Student: The target is a nucleotide triphosphate hydrolase from Jamesmcgillvirus, possibly just one domain of it: MISLNHLNKKRLIGFHGPYGSGKDTLSTRLAGIINATVDRVAAPLYQMAAAIDPTFRPDMPHSAKNGYVLGNSALGTRRAFLEKAGTDFARDMINPDFWIILQDMRWKASMRSMIIADIRPKNEQDWLLRNGGILFHLKPGWDNQTNETGHRISSPLSIQNPEQEFEIPLVWNDIQGAMKIIQDRLGLS

The starting minibinder is: SEIIEDQLRKIRKLLAKVQKELVKAQGELRAVREAFGNKVDEDDESGMTPEEKAAKAKADELKAKILTAKVDIAYFKNFIAIIKANQ

Predicted starting complex, target first:
């Protein structure tokens, strides 16, 4: 018999990992299991960008970001534009926590569990942990075996609270194995 | 809250600054067009004097500034709208 307390308690879960680690796939799969929404700290940035240039989408291909805003080289690439709005204007000129404040509003207003699909900087990690969230650090076994000519060096986050943060070793094409570990850590299996 | 009002105050100040920069760039472009006519708006530079080429380069720079400023203004207006929608 399921306790009413468990039925009423929403969960906050985050995924952190490099590009191509399967964050979106794992987020979508887990959301189906726990009836959660999937969100991104950067979602409002893309919403605002799309109001300016409708070709901006959160799921746009990495290569599409190398194209010019509004097709105009004078405006620079879409990638540079997102960095200007998201970092130069919002984080550096307005508030270092600008996007986190918006994410916190959405979390506090949510009646459902929420998965944050792409935890990246330390202040997002800190926000998640401070709100009782569970953070999964994805560790793919294949990232260093691919052709590495264009990949940016990323600085993965360190585990700060081992009761809330867990490494998930990923085997190529083994989503079910990753999902089993995740569900075990959440007490769902 | 005080954090939200501080963010709105900063955004409005940035918006006002970019709006002033837009007006200035628009005025400078008008001056270039008054001095050199329609040539500064043509893509083809063949047949232009060195002075006309320099004026076209300045006009192109100003057109880019104007477009960037308009995009930045839209961004700051959308920042305000997003904050207000979440209050």
């Amino acid at each position: 018999m399921i306790s009413l307390n468990h039925l009423n308690k929403k969960r906050l879960i985050g995924f952190h990992g490099p590009y191509g680690s399967g964050k979106d796939t794992l987020s979508t799969r887990l959301a189906g299991i726990i009836n959660a929404t999937v969100d991104r700290v950067a979602a409002p940035l893309y919403q605002m960008a799309a109001a300016i240039d409708p070709t901006f989408r959160p799921d746009m291909p990495h290569s599409a970001k190398n194209g010019y805003v509004l097709g105009n080289s004078a405006l620079g690439t879409r990638r540079a534009f997102l960095e200007k709005a998201g970092t130069d204007f919002a984080r550096d000129m307005i508030n270092p926590d600008f996007w986190i404040i918006l994410q916190d509003m959405r979390w506090k207003a949510s009646m459902r569990s929420m998965i944050i699909a792409d935890i990246r900087p330390k202040n997002e990690q800190d926000w998640l942990l401070r709100n009782g969230g569970i953070l999964f650090h994805l560790k793919p076994g294949w990232d260093n075996q691919t052709n590495e000519t264009g990949h940016r060096i990323s600085s993965p986050l360190s585990i700060q609270n081992p009761e809330q943060e867990f490494e998930i070793p990923l085997v190529w094409n083994d989503i079910q194995g990753a999902m089993k570990i995740i569900q075990d850590r959440l007490g769902l299996s | 809250s005080e954090i939200i009002e501080d963010q709105l105050r900063k955004i409005r100040k940035l918006l006002a600054k970019v709006q002033k920069e837009l007006v200035k760039a628009q005025g400078e472009l008008r001056a270039v067009r008054e001095a050199f006519g329609n040539k500064v708006d043509e893509d083809d530079e063949s047949g232009m004097t060195p002075e006309e080429k320099a004026a076209k380069a300045k006009a192109d720079e100003l057109k880019a500034k104007i477009l960037t400023a308009k995009v930045d203004i839209a961004y700051f207006k959308n920042f305000i709208a997003i904050i207000k929608a979440n209050q």

All structures here are computed, and effects on binding are judged from those models rather than measured.

Give me a call on the first step, L to V at position 14, L to I at 67, V to L at 71 and F to Q at 79 in the binder: keep, cut, or indifferent?

Tutor: Cut; predicted binding is far worse. In the starting binder, L14 rests on the target's M93 and I94, L67 on its L75, V71 on its I52, L75 and F81, and F79 on its M48, I94, F98 and W99. The variant cannot be placed reliably. Polar glutamine in a greasy patch is a plausible culprit, but the four edits come together. The start remains the incumbent, our best design so far.

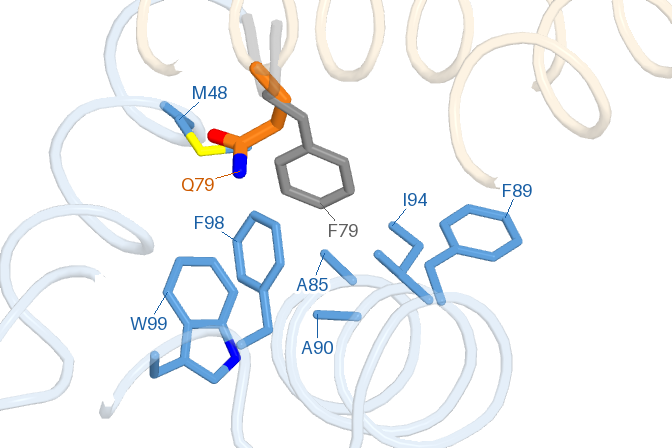
F to Q at position 79, overlaid on the earlier pose, with the old side chain gray, the new one orange, and target residues including M48, F98 and W99 blue. Dashes in these pictures mark polar contacts in a single prediction; only those that persist from model to model count as bonds in the text.

Student: Would a variant with L to K at position 14 bind less well than the incumbent?

Tutor: Yes, far less well, by prediction. Leucine covers the target's M93 and I94, while lysine leaves no trustworthy model of the complex. Those nonpolar neighbours probably cannot compensate for stripping water from a charge.

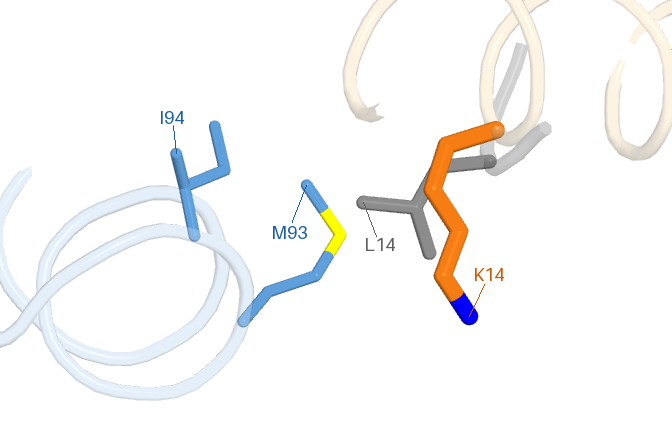
L to K at position 14, beside target M93 and I94.

Student: Claim: a variant with Q to M at position 7 and the incumbent bind about equally. True or false?

Tutor: False; the variant is predicted to bind better and becomes the incumbent. Glutamine lies against target I94, N95 and F98, with a hydrogen bond to N95. Methionine gives up that bond, keeps those neighbours and also reaches target I101. The extra nonpolar contact seems to be worth more than the bond.

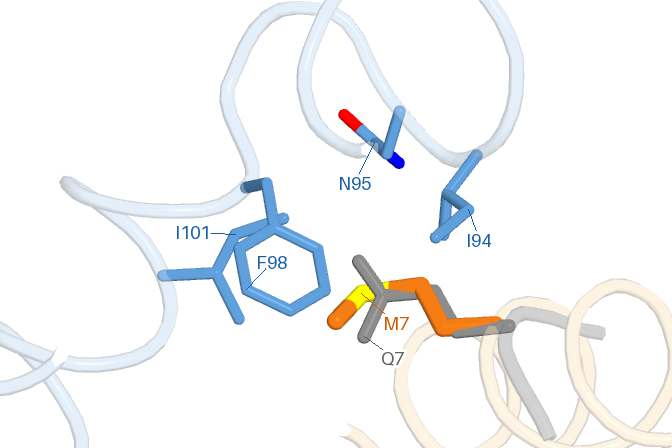
Q to M at position 7, with target I94, N95, F98 and I101.

Student: What happens to affinity with Y to F at position 75?

Tutor: Predicted affinity holds steady, so tyrosine stays. Its ring meets target M48, F81 and A85. Phenylalanine, which lacks the hydroxyl, adds target L45, A49 and I52, yet the wider contact brings no clear benefit.

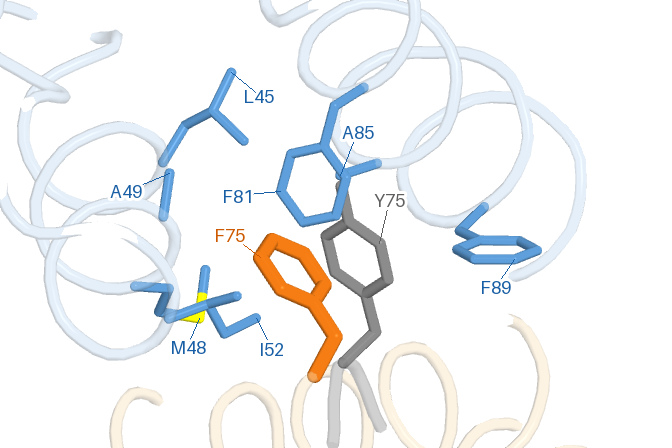
Y to F at position 75, among target L45, M48, A49, I52, F81 and A85.

Student: I only have budget for variants that improve binding. Does L to I at position 67 qualify?

Tutor: It doesn't; modelled binding is flat. Both side chains lean on target L75, and moving the branch point apparently matters little.

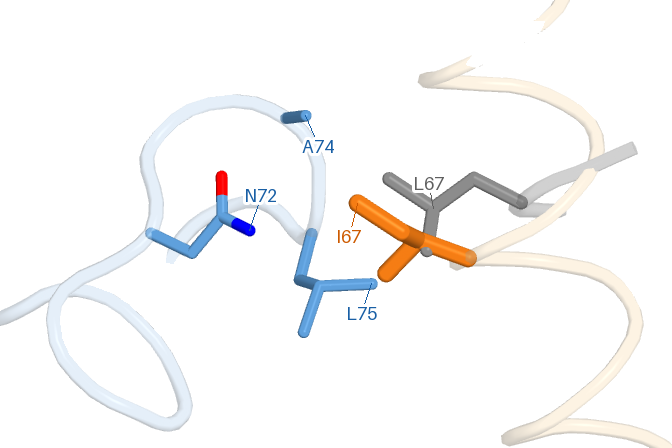
L to I at position 67, near target N72, A74 and L75.

Student: Is I to E at position 4 an upgrade?

Tutor: No, more of a predicted sidegrade. Glutamate touches target M105 just as isoleucine does. Perhaps its carbon stem supplies the contact while its charge stays in water.

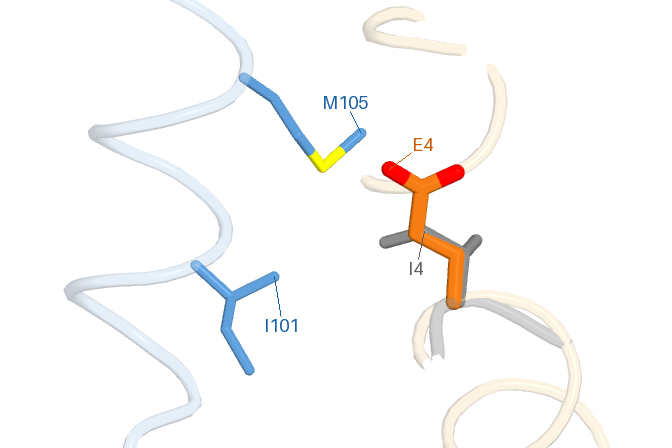
I to E at position 4, with target I101 and M105.

Student: Keep, cut, or indifferent on L to P at position 67?

Tutor: Indifferent; computed binding is level. Leucine's packing against target L75 gives way to a light brush with target N72 and L75. Proline often disturbs helices, and the contacts don't explain why the binder's second helix tolerates it here.

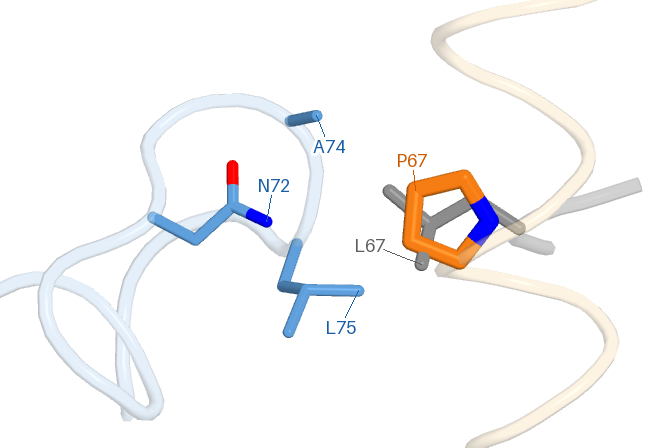
L to P at position 67, near target N72, A74 and L75.

Student: Would L to V at position 67 bind less well than the incumbent?

Tutor: No, it is expected to bind about as well. The shorter valine still reaches target L75. Since isoleucine, proline and valine all roughly match leucine, this contact probably contributes little. The incumbent keeps L67.

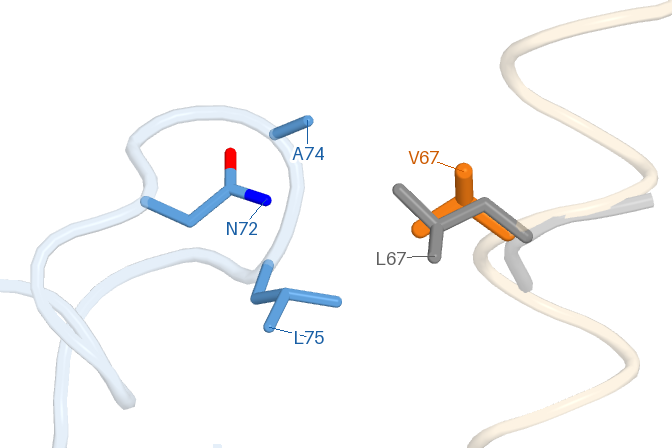
L to V at position 67, near target N72, A74 and L75.

Student: Claim: I to D at position 83 leaves binding about equal. True or false?

Tutor: False; predicted binding is worse. Isoleucine sits against target F98, whereas aspartate only grazes it and target L102. Elsewhere, binder I11 gains contact with target F98, and binder Y75 gains a hydrogen bond to the backbone of target A85. These seem not to repay the cost of a short, charged side chain facing a hydrophobic surface.

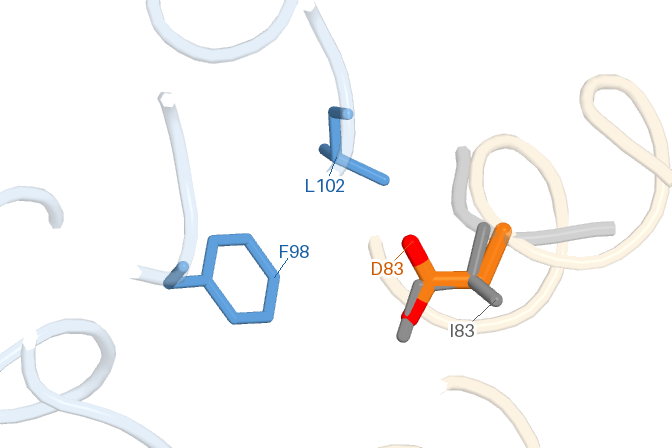
I to D at position 83, with target F98 and L102.

Student: What happens to affinity in a step combining M to Q at position 7, I to S at 11, V to L at 18 and F to Q at 79?

Tutor: Predicted affinity falls steeply, and no dependable bound arrangement emerges. Binder M7, I11 and F79 all touch target I94, and M7 and F79 also meet target F98. Binder V18 has no consistent contact. Turning three hydrophobic residues polar around one patch probably does the damage, though no single edit can be blamed.

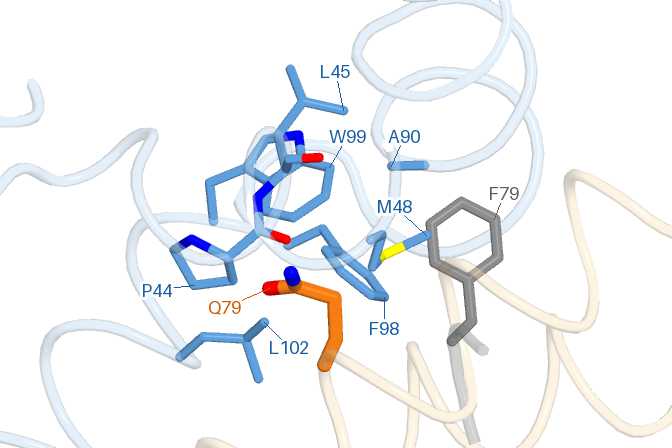
F to Q at position 79, overlaid on the earlier pose, with target residues including M48, F98, W99 and L102.

Student: Does I to K at position 11 earn a place in my budget?

Tutor: It doesn't; computed binding drops a long way. Isoleucine nestles against target I94, and the lysine variant finds no convincing position on the target. As at binder position 14, a charge seems poorly suited to covering this surface.

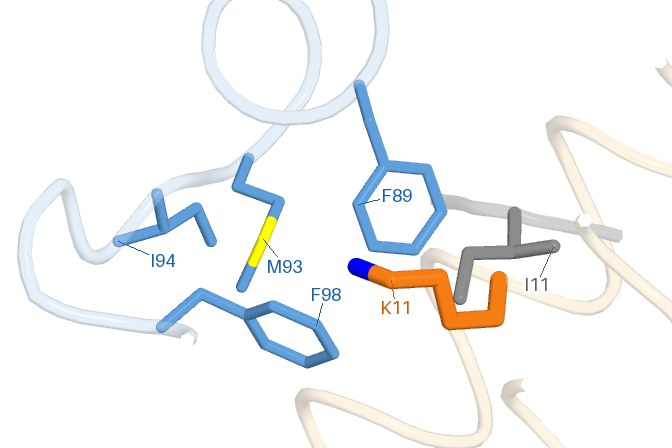
I to K at position 11, with target F89, M93, I94 and F98.

Student: Is F to Y at position 76 an upgrade?

Tutor: No, a predicted downgrade. Both rings lie against target F89, so the contacts don't account for it. The added hydroxyl may lose water without finding a partner, but that is a guess.

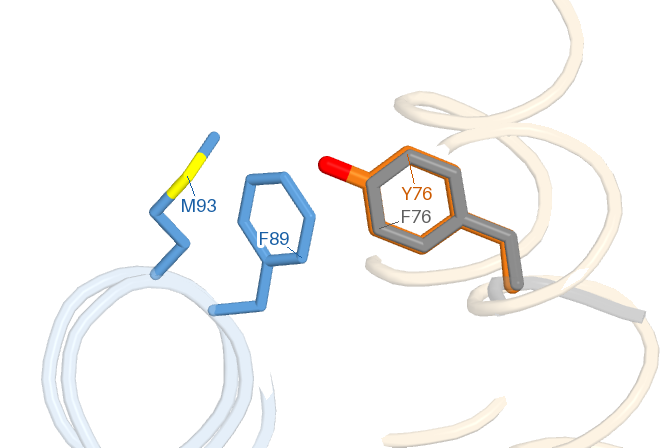
F to Y at position 76, beside target F89 and M93.

Student: Your call on I to V at position 3: keep, cut, or indifferent?

Tutor: Indifferent; modelled binding hardly moves. Either residue only skims target N95 and I101, so trimming a carbon presumably costs little. Binder I3 stays.

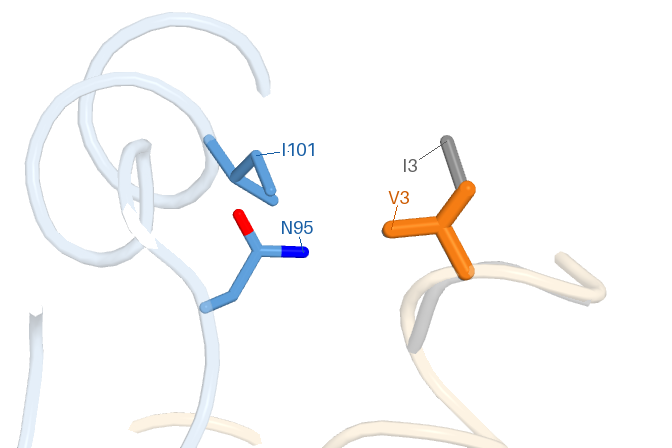
I to V at position 3, with target N95 and I101.

Student: Would a variant with K to Y at position 10, Y to W at 75, F to M at 76 and N to R at 86 bind less well?

Tutor: Yes, it is predicted to bind far less well. Binder Y10 adds target M93 but loses lysine's hydrogen bond to the backbone of target I94. Binder W75 spreads onto target I52 and F89, while binder M76 keeps little of the old ring's contact with F89. Position 86 trades packing on target M105 for a positive charge near target R106, which likely repels it.

Elsewhere, binder I11 and L14 gain target F89, and binder N78 hydrogen-bonds to the backbone of target M48, but binder M7, D72 and F79 lose target N95, F89 and I94 respectively. The edits' separate effects are unresolved.

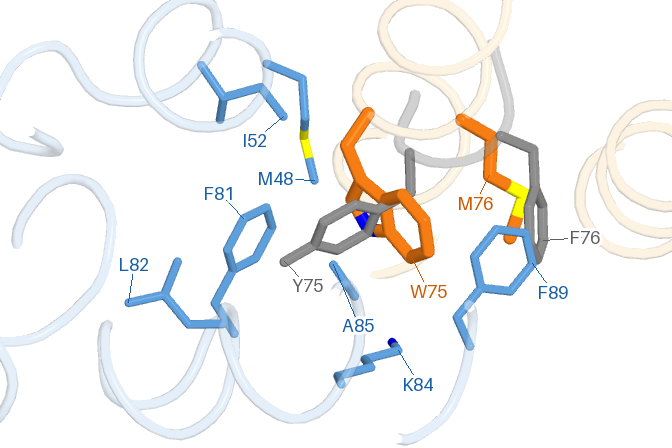
Y to W at position 75 and F to M at 76, with target residues including M48, I52, F81 and F89.

Student: Claim: a variant with I to Y at position 82 and the incumbent bind about equally. True or false?

Tutor: False; predicted binding improves. Isoleucine touches target P44 and M48. Tyrosine keeps both, extends to target L102 and hydrogen-bonds to target R106. A ring with a polar tip seems well matched to a hydrophobic patch with a charged edge. The new incumbent carries M7 and Y82.

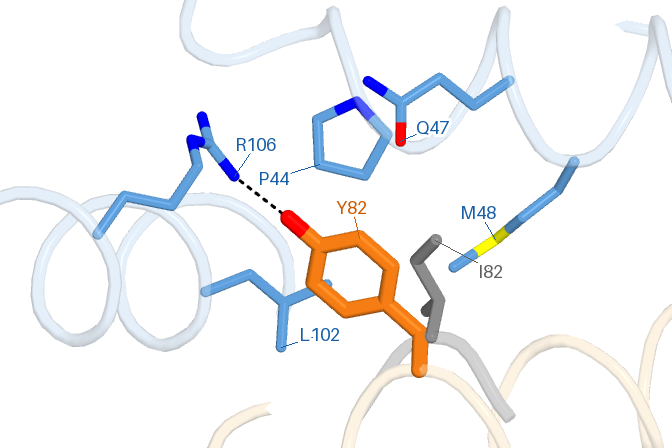
I to Y at position 82, with target P44, M48, L102 and R106.

Student: What happens to affinity with L to I at position 14, Y to F at 75, N to T at 78 and F to A at 79?

Tutor: Predicted affinity rises, and all four edits join the incumbent. Binder I14 retains target M93 and I94, and binder T78 retains target M48. Binder F75 keeps target M48, F81 and A85, exchanging A49 and I52 for F89. Binder A79 touches only target M48, giving up F89, A90, I94, F98 and W99, while binder I11 gains target F98.

The contacts alone don't explain the gain. Removing a bulky ring might let the helices settle better, but this step doesn't isolate that edit. F75 by itself makes little difference in an earlier incumbent.

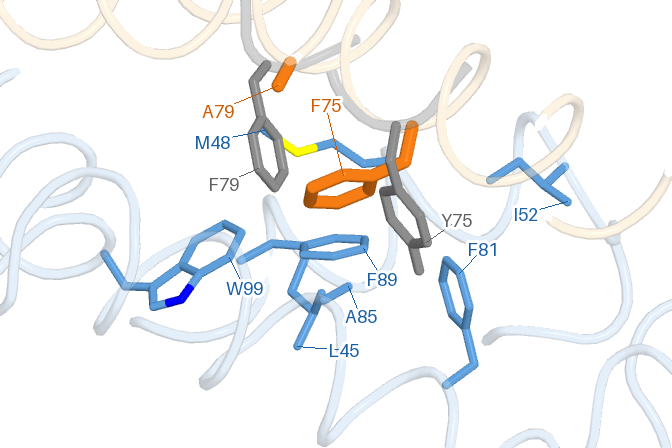
Y to F at position 75 and F to A at 79, with target residues including M48, F81, F89 and W99.

Student: Does a step with I to W at position 14, T to L at 78, A to L at 79 and Y to M at 82 qualify for my budget?

Tutor: It doesn't; expected binding goes down sharply. Binder W14 keeps target M93 but loses I94. Binder L78 adds target A51 and I52, and binder L79 adds target F98. Binder M82 picks up target Q47 but loses L102 and the hydrogen bond to R106.

Binder F75 also swaps target F81 for L45, binder N86 gains target M105, and binder I11 loses target F98. Crowding and the missing bond could both contribute, but they can't be separated here.

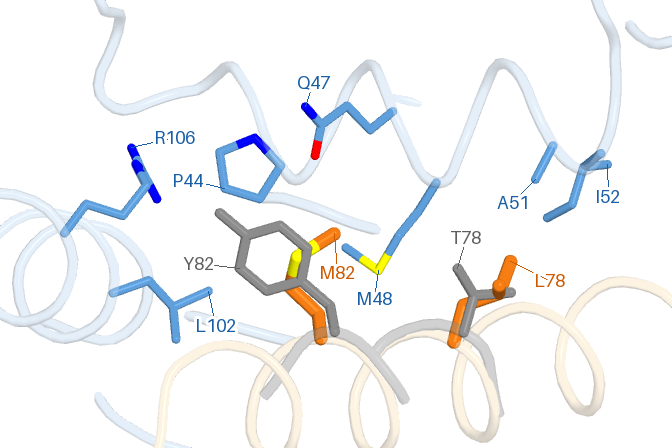
Y to M at position 82 and T to L at 78, with target residues including Q47, M48, I52 and R106.

Student: Which design ranks best overall?

Tutor: The incumbent with M7, I14, F75, T78, A79 and Y82. Its interface is confidently modelled, and it is predicted to bind far better than the start.

Its sequence is: SEIIEDMLRKIRKILAKVQKELVKAQGELRAVREAFGNKVDEDDESGMTPEEKAAKAKADELKAKILTAKVDIAFFKTAIAYIKANQ

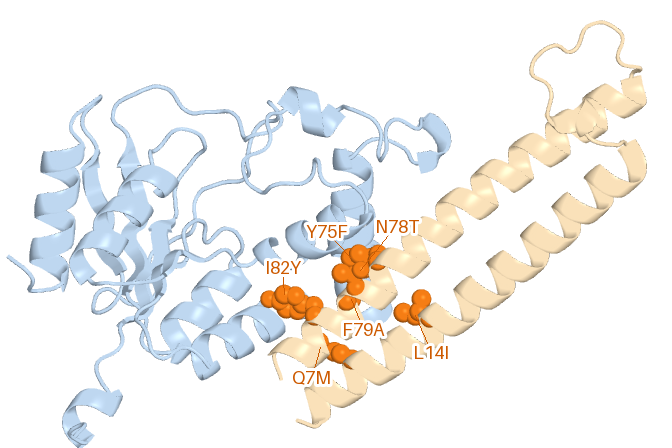
The whole final complex, with the target pale blue, the binder pale orange, and side chains that differ from the start as orange spheres.

Student: So what does this target want from a binder?

Tutor: The predictions favor a largely hydrophobic face across two helices. On the first, they favor methionine at 7, isoleucine at 11 and leucine or isoleucine at 14, gathered around target I94. On the second, they favor phenylalanine at 76 against target F89, isoleucine at 83 against target F98, and tyrosine at 82 reaching target R106. Position 75 accepts phenylalanine or tyrosine, while T78 and the small A79 are supported only as part of a group.

The best model also keeps binder V71 and A74 on target I52, binder K10's hydrogen bond to the backbone of target I94, and binder D72's salt bridge to target K84, though none is tested alone. Binder positions 3, 4 and 67 tolerate the edits tried.

The predictions argue against lysine at 11 or 14, aspartate at 83 and tyrosine at 76. Less certainly, since the evidence comes from combined edits, they disfavor glutamine at 79, added bulk across 14, 78 and 79, and a positive charge facing target R106.